# An antibody Fv against an antibiotic biosynthesis monooxygenase

The binder covers a helical stretch and a neighbouring strand of an Actinomycetes antibiotic biosynthesis monooxygenase, a surface mixing arginines, acidic residues and small hydrophobic side chains. The structures and binding effects described here, however plausible, are computed predictions, not measurements.

Target: MSGPGGGSTRSGQVRVSVLLDVPEQEAEELRLAYKGISAALAGTAGLLGNELLRDTADPRAWTVMSVWRDLPSFRVWEDGPDHRAQTAPLRRWVRGARVQRVELCY

Starting Fv: VH: EVQLVQSGAEVKKPGESLKISCQAFGYTFTKYDIEWIRQMPGQGLEWIGLIQPGNSTTNYNENFKGQATLSADKSSSTAYLQWSSLKASDTAMYFCARGPSEKESHSALGYWGQGTMVTVSS VL: DVVMTQTPLSLPVTPGEPASISCTSGQSFDKDFNWSRIHWYLQKPGQSPKLLIYKTSNRASGVPDRFSGSGSGTDFTLKISRVEAEDVGVYFCSQVFFGLMTFGQGTKLEIK

Here is the predicted structure of the unmutated complex.
Amino acid sequence: MSGPGGGSTRSGQVRVSVLLDVPEQEAEELRLAYKGISAALAGTAGLLGNELLRDTADPRAWTVMSVWRDLPSFRVWEDGPDHRAQTAPLRRWVRGARVQRVELCY
Amino acid sequence: EVQLVQSGAEVKKPGESLKISCQAFGYTFTKYDIEWIRQMPGQGLEWIGLIQPGNSTTNYNENFKGQATLSADKSSSTAYLQWSSLKASDTAMYFCARGPSEKESHSALGYWGQGTMVTVSS
Amino acid sequence: DVVMTQTPLSLPVTPGEPASISCTSGQSFDKDFNWSRIHWYLQKPGQSPKLLIYKTSNRASGVPDRFSGSGSGTDFTLKISRVEAEDVGVYFCSQVFFGLMTFGQGTKLEIK
């Protein structure tokens, strides 16, 4: 994050996808866990949105997608006191994560 | 300045319970989590869980749910690890730990107690 | 399955020589993204572990600059540019995975 008046050089939106493997019989449990996580994340500085997604071709494949204003805002949350508690409910289903650092072209 | 002081070594028999303490000094107890880690003789480190003293929220390693119970007493700035129905395989050094300063990572453990050796033998 | 694999497990070193310890996360994280939750500890004989490196490459307060950390994705390295006798002990890497803290098996550094 650059100082006042300067944009951080080339810092665009950051999109974080948390990839989940969820047995079908646990789908409602996941939805309830996500509802709690989404509520706890509300108002987090730099968080632009989050979604819970399921692959229509593979009912076990779910994704939690979050969108952040920039990399520094994601890092502040990742390093912050709430991160462990807010992410722990997903742990048993997580199989991976992806990060896209994008430039806003519009 | 920041210091975590644990209760002394214990010798136990299988089936007995354990309660060890970790008293915090040099900081505001409710501002930082207390985490518990064990190390069996000659082995690596295993995370047991954490407690947030300010609201008593706990998170446990799944391997220790049902065995370990974490608690904290805000008035004495002391965290506790309780272990029910000890087995010989629970023989280990037990540590409490706290994260570093607020501007550093909350997931790293910057301050550690001296450890409490617990020996469980039949 | 949150497994951190350290290599080597035993590292005999001549004083003054460099040393390198590797840590691989078993999680399928983005290989090009530097996740800020990888840390390194040293447990000297008879002592509690002490934090050396946090967030992959940041030295904790009081840690000599001969220690450095690097890596990204799933592969991380701790380097000691010139080993000293006081560096003897067991080195652990650590990761927090969705609230769960895990440790590598440890690397015992010894003077040969």

Binder residues carry HC (heavy chain) or LC (light chain); unprefixed residues are the target's. Numbering is sequential along each chain. Each step mutates the incumbent, the best design so far.

## Step 1

Per the model, binding after HC p.Glu35Thr with LC p.Asp30Glu, p.Asn34Asp and p.Val96Ser moves downward.

HC Thr35 cannot keep glutamate's salt bridge to Arg84, and LC Ser96 loses valine's packing there. In CDR-L1, LC Glu30 still rests on Arg98 but drops the hydrogen bond to Val99's backbone, while LC Asp34 loses the backbone bond to Arg75. The pose shifts and HC Asp33 pairs with Arg84, apparently without compensating.

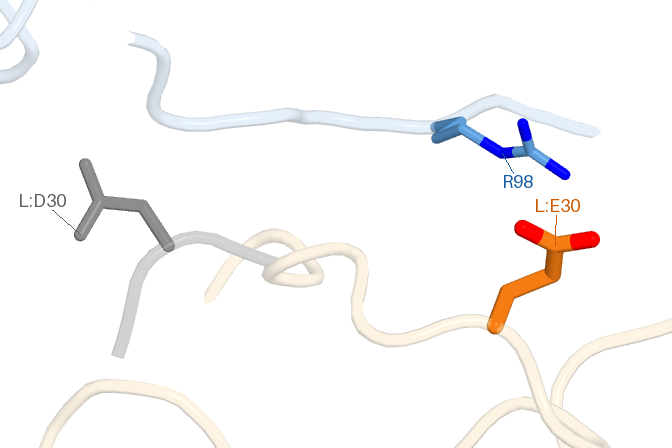
LC p.Asp30Glu beside Arg98, with the old side chain gray, the new one orange and target residues blue. Each close-up shows one of several predicted models, with close polar atoms joined by dashes; some don't hold up in repeat predictions, and the text doesn't count them.

## Step 2

Adding HC p.Leu50Tyr and LC p.Ser36His, p.Arg37Tyr and p.Leu100Ser should make predicted binding much weaker.

The complex cannot be modelled confidently, so only the old contacts offer clues. Tyrosine lacks the charge for LC Arg37's salt bridge to Glu78, and serine offers little to replace LC Leu100's packing on Arg91.

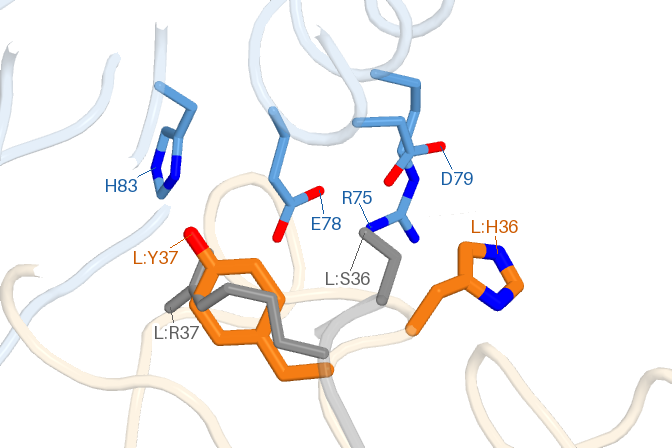
LC p.Arg37Tyr and p.Ser36His overlaid on the earlier pose, near Arg75, Glu78, Asp79 and His83.

## Step 3

Combining HC p.Asn59Ala with LC p.Gly99Ser sharply weakens predicted binding.

Again, no reliable pose emerges. HC Asn59 only grazes Ala88 in the incumbent, whereas LC Gly99, in CDR-L3, hydrogen-bonds to Arg84 through its backbone. A side chain here may crowd the helix or strain the loop.

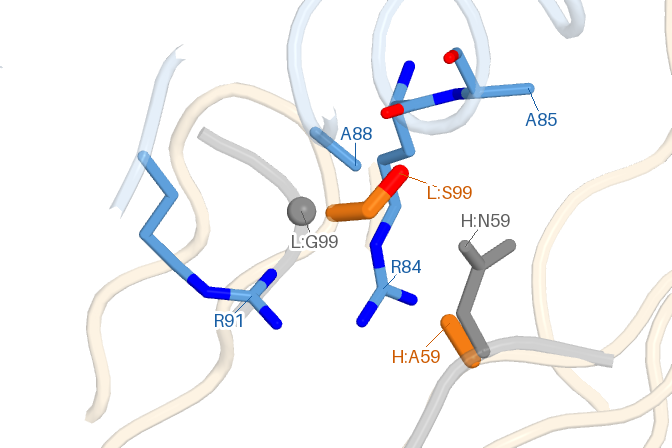
LC p.Gly99Ser and HC p.Asn59Ala overlaid on the earlier pose, near Arg84, Ala88 and Arg91.

## Step 4

Following LC p.Phe97Met and p.Leu100Trp, the target is expected to be bound less well than by the incumbent.

LC Met97 trades phenylalanine's packing on Arg91 and Val94 for a backbone bond to Arg91. LC Trp100 still lies against that arginine, but HC Tyr60 and LC Phe98 lose their backbone bonds to it, suggesting a disturbed fit.

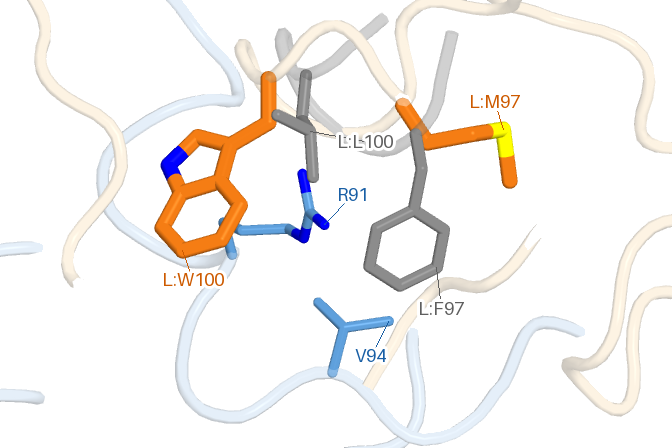
LC p.Leu100Trp and p.Phe97Met with Arg91 and Val94.

## Step 5

What HC p.Asp33Asn and p.Gln52Asn do, together with LC p.Asp32Glu and p.Met101Ile, is boost predicted binding. This becomes the incumbent.

LC Asp32 only brushed Arg101. Glutamate, one methylene longer, forms salt bridges with Arg75 and Arg101, bonds to Arg75 through its backbone and packs on Val99. LC Ile101 settles against Arg84, which methionine hardly reached. The HC asparagines make little or no contact. Better charge pairing is a plausible explanation, though no mutation is tested alone.

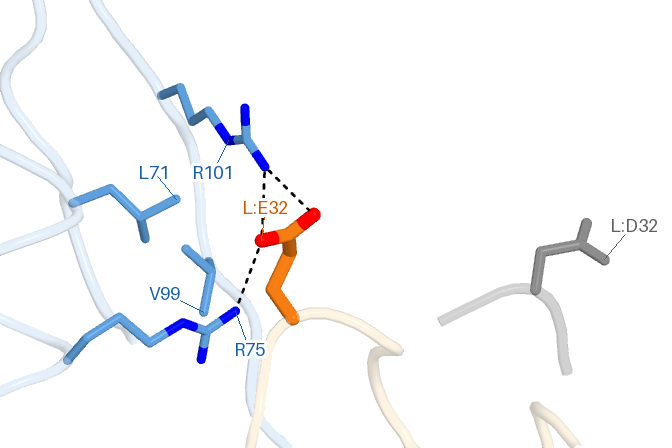
LC p.Asp32Glu with Leu71, Arg75, Val99 and Arg101.

## Step 6

Flagging LC p.Phe33Tyr with p.Ile101Asn: probably looser than the incumbent, by prediction.

LC Phe33 packs on Val16, Phe74, Ala97, Arg98 and Val99; tyrosine retains only Ala97 and Val99. Its hydroxyl may suit this largely hydrophobic patch poorly. Polar LC Asn101 also gives up most of isoleucine's contact with Arg84.

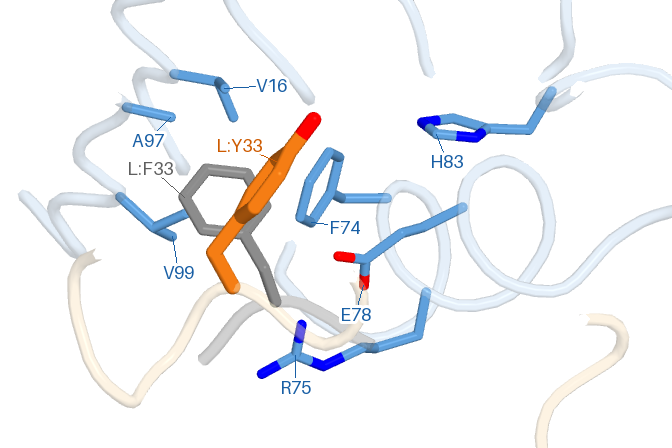
LC p.Phe33Tyr with Val16, Phe74, Ala97 and Val99.

## Step 7

After LC p.Phe29Leu, p.Val96Gln, p.Phe97Trp and p.Phe98Leu, modelled binding falls far below the incumbent's.

The first three keep their packing partners. LC Leu98 holds Arg91 and Val94 but no longer reaches Val18 or Thr87. The smaller side chain may leave that pocket underfilled.

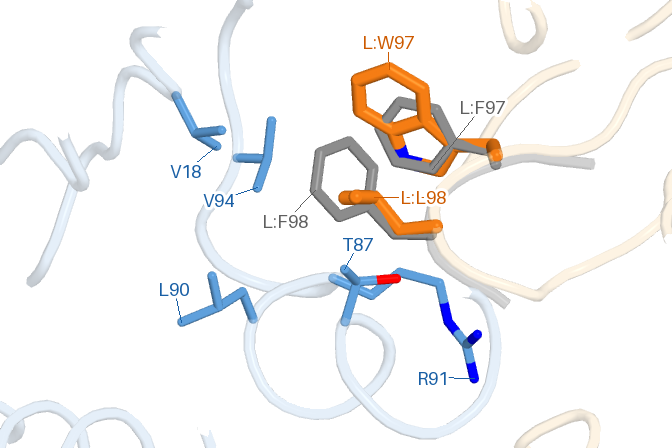
LC p.Phe98Leu and p.Phe97Trp with Val18, Thr87, Arg91 and Val94.

## Step 8

Introducing LC p.Asn34Arg and p.Phe98Gln is expected to make binding much weaker.

No dependable pose results. In the incumbent, LC Asn34 hydrogen-bonds to Glu78 and Asp79, an arrangement the longer arginine may not fit despite its complementary charge. LC Gln98 would put a polar amide where a ring meets Val18 and Val94.

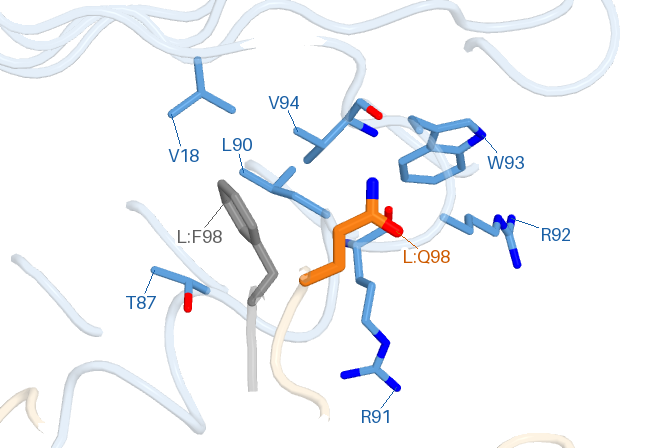
LC p.Phe98Gln overlaid on the earlier pose, near Val18, Thr87, Arg91 and Val94.

## Step 9

The set LC p.Asp30Ser, p.Lys55Arg, p.Phe97Tyr and p.Gly99Ser greatly weakens computed binding.

LC Ser30 loses the bond to Val99's backbone, and LC Tyr97 only skims Arg91 and Val94. LC Arg55 preserves the Asp79 salt bridge. LC Ser99 adds contacts with Arg84 and Arg91, yet LC Phe98 loses Thr87, hinting that the extra bulk displaces the loop.

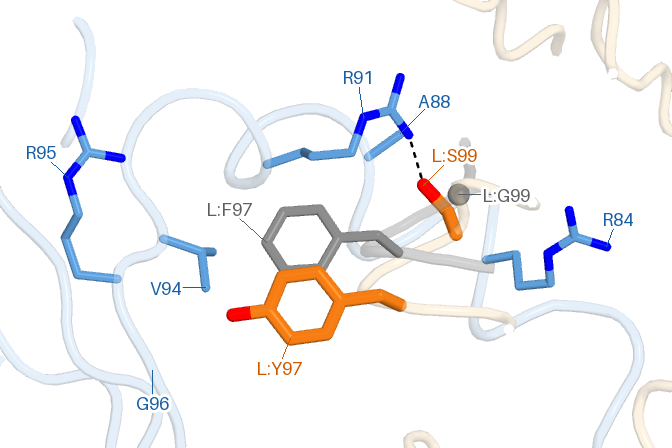
LC p.Gly99Ser and p.Phe97Tyr with Arg84, Ala88, Arg91 and Val94.

## Step 10

With HC p.Asn59Glu and LC p.Phe29Tyr, p.Phe98Trp and p.Ile101Asp, the target is predicted to be bound far less well.

HC Glu59 and LC Asp101 form salt bridges to Arg91 and Arg84 respectively, but HC Glu62 loses its own to Arg91. LC Trp98 gives up both packing and backbone bonding with Arg91, and LC Tyr29 leaves Gly96. The new charge pairs seem unable to offset the lost fit.

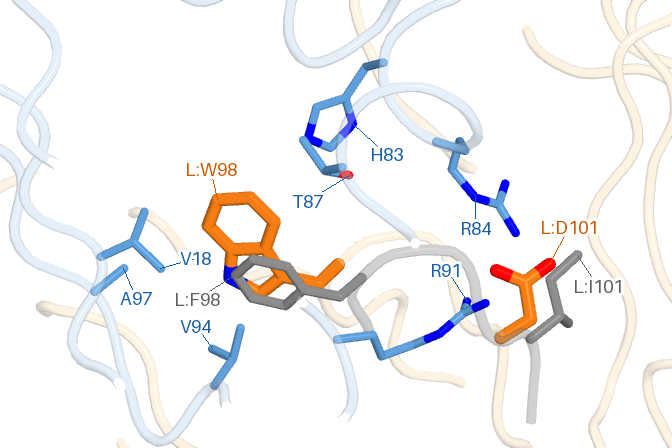
LC p.Phe98Trp and p.Ile101Asp with Val18, Arg84, Thr87, Arg91 and Val94.

## Step 11

Together, HC p.Lys31Val and p.Asn33Ile with LC p.Phe98Tyr and p.Leu100Trp reduce predicted binding substantially.

HC Ile33 gains packing on Pro81, which HC Val31 no longer touches. Both new LC rings keep their predecessors' packing partners. However, Arg91 loses its polar links to HC Asn59, HC Tyr60, HC Glu62 and LC position 98, while gaining one to LC Phe97. As in step 4, LC Trp100 may be crowding this network.

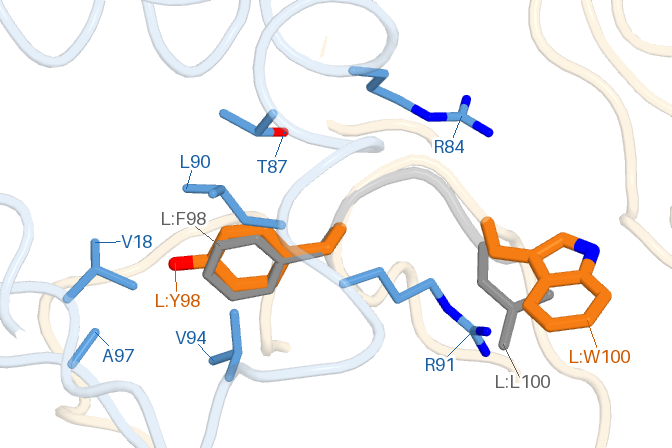
LC p.Phe98Tyr and p.Leu100Trp with Val18, Thr87, Arg91 and Val94.

## Step 12

Next are LC p.Phe33Tyr, p.Arg37Leu, p.Gly99Ala and p.Leu100Phe: probably far looser than the incumbent, the model suggests.

LC Tyr33 keeps only Ala97. LC Leu37 removes a positive charge near Arg75 but makes no stable contact. LC Ala99 adds packing on Arg84 and Ala88, and LC Phe100 stays on Arg91, yet HC Asn59 and HC Tyr60 lose their bonds to Arg91. Added CDR-L3 bulk again looks unhelpful.

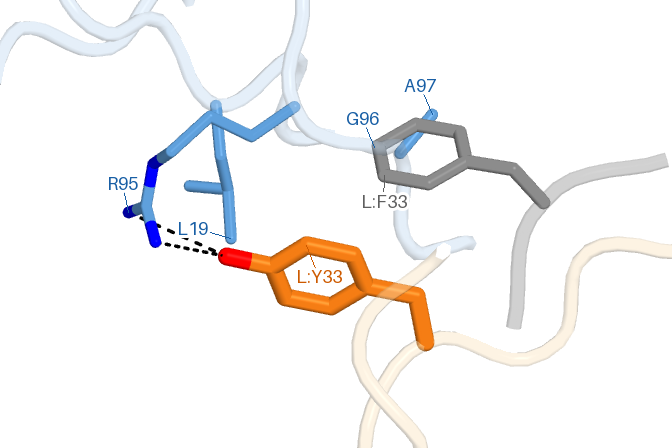
LC p.Phe33Tyr with Leu19, Arg95, Gly96 and Ala97.

## Step 13

Per the model, binding after HC p.Glu104Leu and LC p.Val96Glu moves upward. Both carry into the new incumbent.

HC Leu104, in CDR-H3, lightly touches Asp79, where glutamate had no stable contact. LC Glu96 packs on Arg84 as valine did, without a salt bridge. Removing an acid near Asp79 and adding one near Arg84 could both help electrostatically. Elsewhere, HC Asn33 gains packing on Pro81, HC Asn52 bonds to Asp82, and HC His106's backbone bonds to Arg84, though LC Phe33 leaves Phe74.

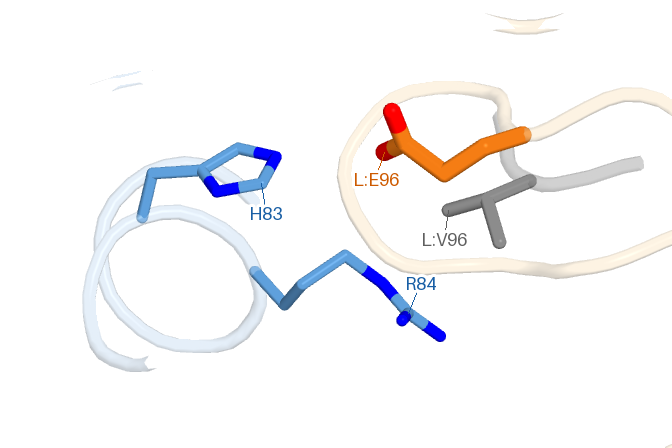
LC p.Val96Glu with His83 and Arg84.

## Step 14

Adding HC p.Asn33Asp and p.Thr58His with LC p.Asp30Lys and p.Phe98Val should weaken binding severely, by prediction.

The pose is too uncertain to interpret. LC Val98 is probably too short for phenylalanine's pocket, and LC Lys30 would bring a positive charge beside Arg98. HC Asp33 lacks the amide with which asparagine can donate a hydrogen bond to Pro81's backbone.

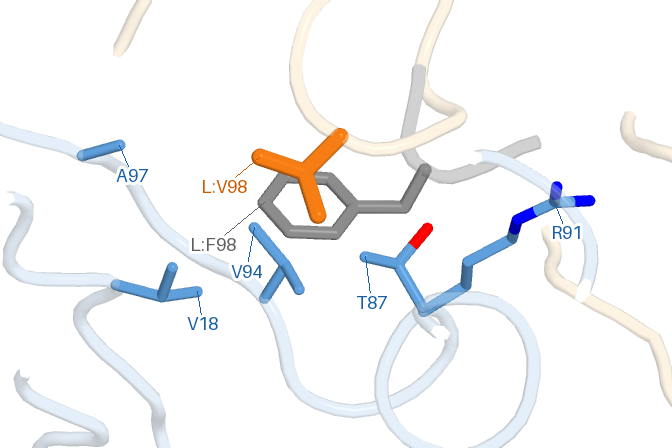
LC p.Phe98Val with Val18, Thr87, Arg91 and Val94.

## Step 15

Combining HC p.Asn52Leu and p.His106Pro with LC p.Phe33Tyr and p.Glu96Asp weakens predicted binding.

HC His106 packs along Asp79, Gly80 and Pro81, with backbone bonds to Asp79 and Arg84. Proline, rigid and lacking a backbone NH, keeps only the Asp79 packing. HC Leu52 swaps the Asp82 hydrogen bond for packing, and LC Tyr33 exchanges Val99 for Phe74. LC Asp96 gains an Arg84 salt bridge, apparently too little to compensate.

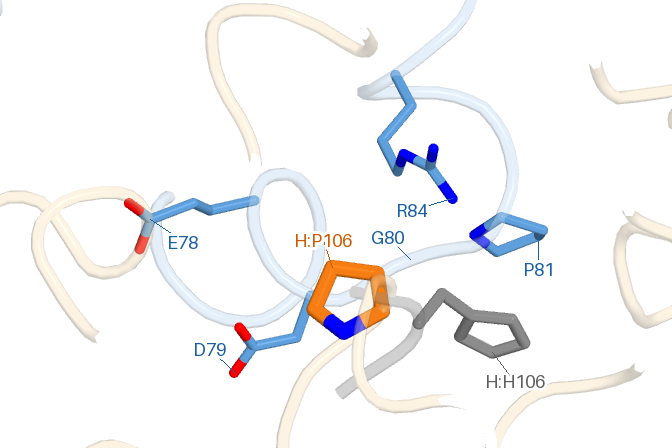
HC p.His106Pro with Asp79, Gly80, Pro81 and Arg84.

## What the target wants

The best design comes from step 13, with a confidently modelled interface and predicted binding far better than the start's. It carries HC p.Asp33Asn, p.Gln52Asn and p.Glu104Leu, and LC p.Asp32Glu, p.Val96Glu and p.Met101Ile.

Final Fv: VH: EVQLVQSGAEVKKPGESLKISCQAFGYTFTKYNIEWIRQMPGQGLEWIGLINPGNSTTNYNENFKGQATLSADKSSSTAYLQWSSLKASDTAMYFCARGPSEKLSHSALGYWGQGTMVTVSS VL: DVVMTQTPLSLPVTPGEPASISCTSGQSFDKEFNWSRIHWYLQKPGQSPKLLIYKTSNRASGVPDRFSGSGSGTDFTLKISRVEAEDVGVYFCSQEFFGLITFGQGTKLEIK

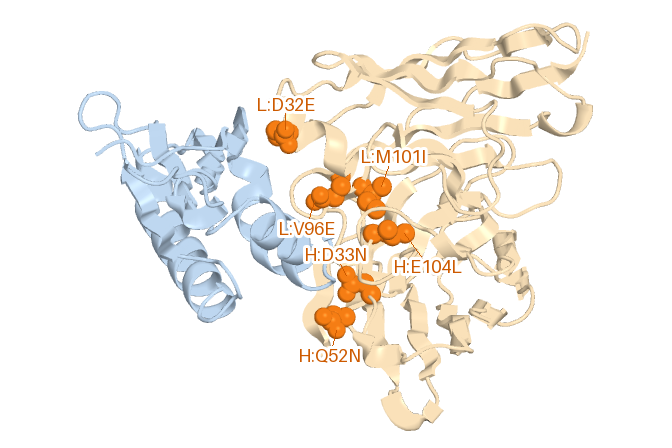
The final complex, with the target pale blue, the binder pale orange and side chains that differ from the start as orange spheres.

Every step bundles mutations, so individual preferences are inferences. The predictions favor phenylalanine at LC 98, against Val18, Thr87, Arg91 and Val94; every variant replacing it fares far worse. They also favor phenylalanines at LC 33 and LC 97, glycine at LC 99 and leucine at LC 100.

Around this core, they favor acids facing the arginines: LC Glu32 at Arg75 and Arg101, HC Glu35 and LC Glu96 at Arg84, and HC Glu62 at Arg91. LC Arg37 and LC Lys55 answer Glu78 and Asp79. LC Ile101 packs on Arg84, LC Asp30 bonds to the strand's backbone, and HC Asn33, Asn52 and His106 hold the stretch from Asp79 to Asp82.

The predictions argue against hydroxyls on the core phenylalanines, extra bulk at LC 99 and LC 100, and new salt bridges that come at the cost of existing packing and hydrogen bonds.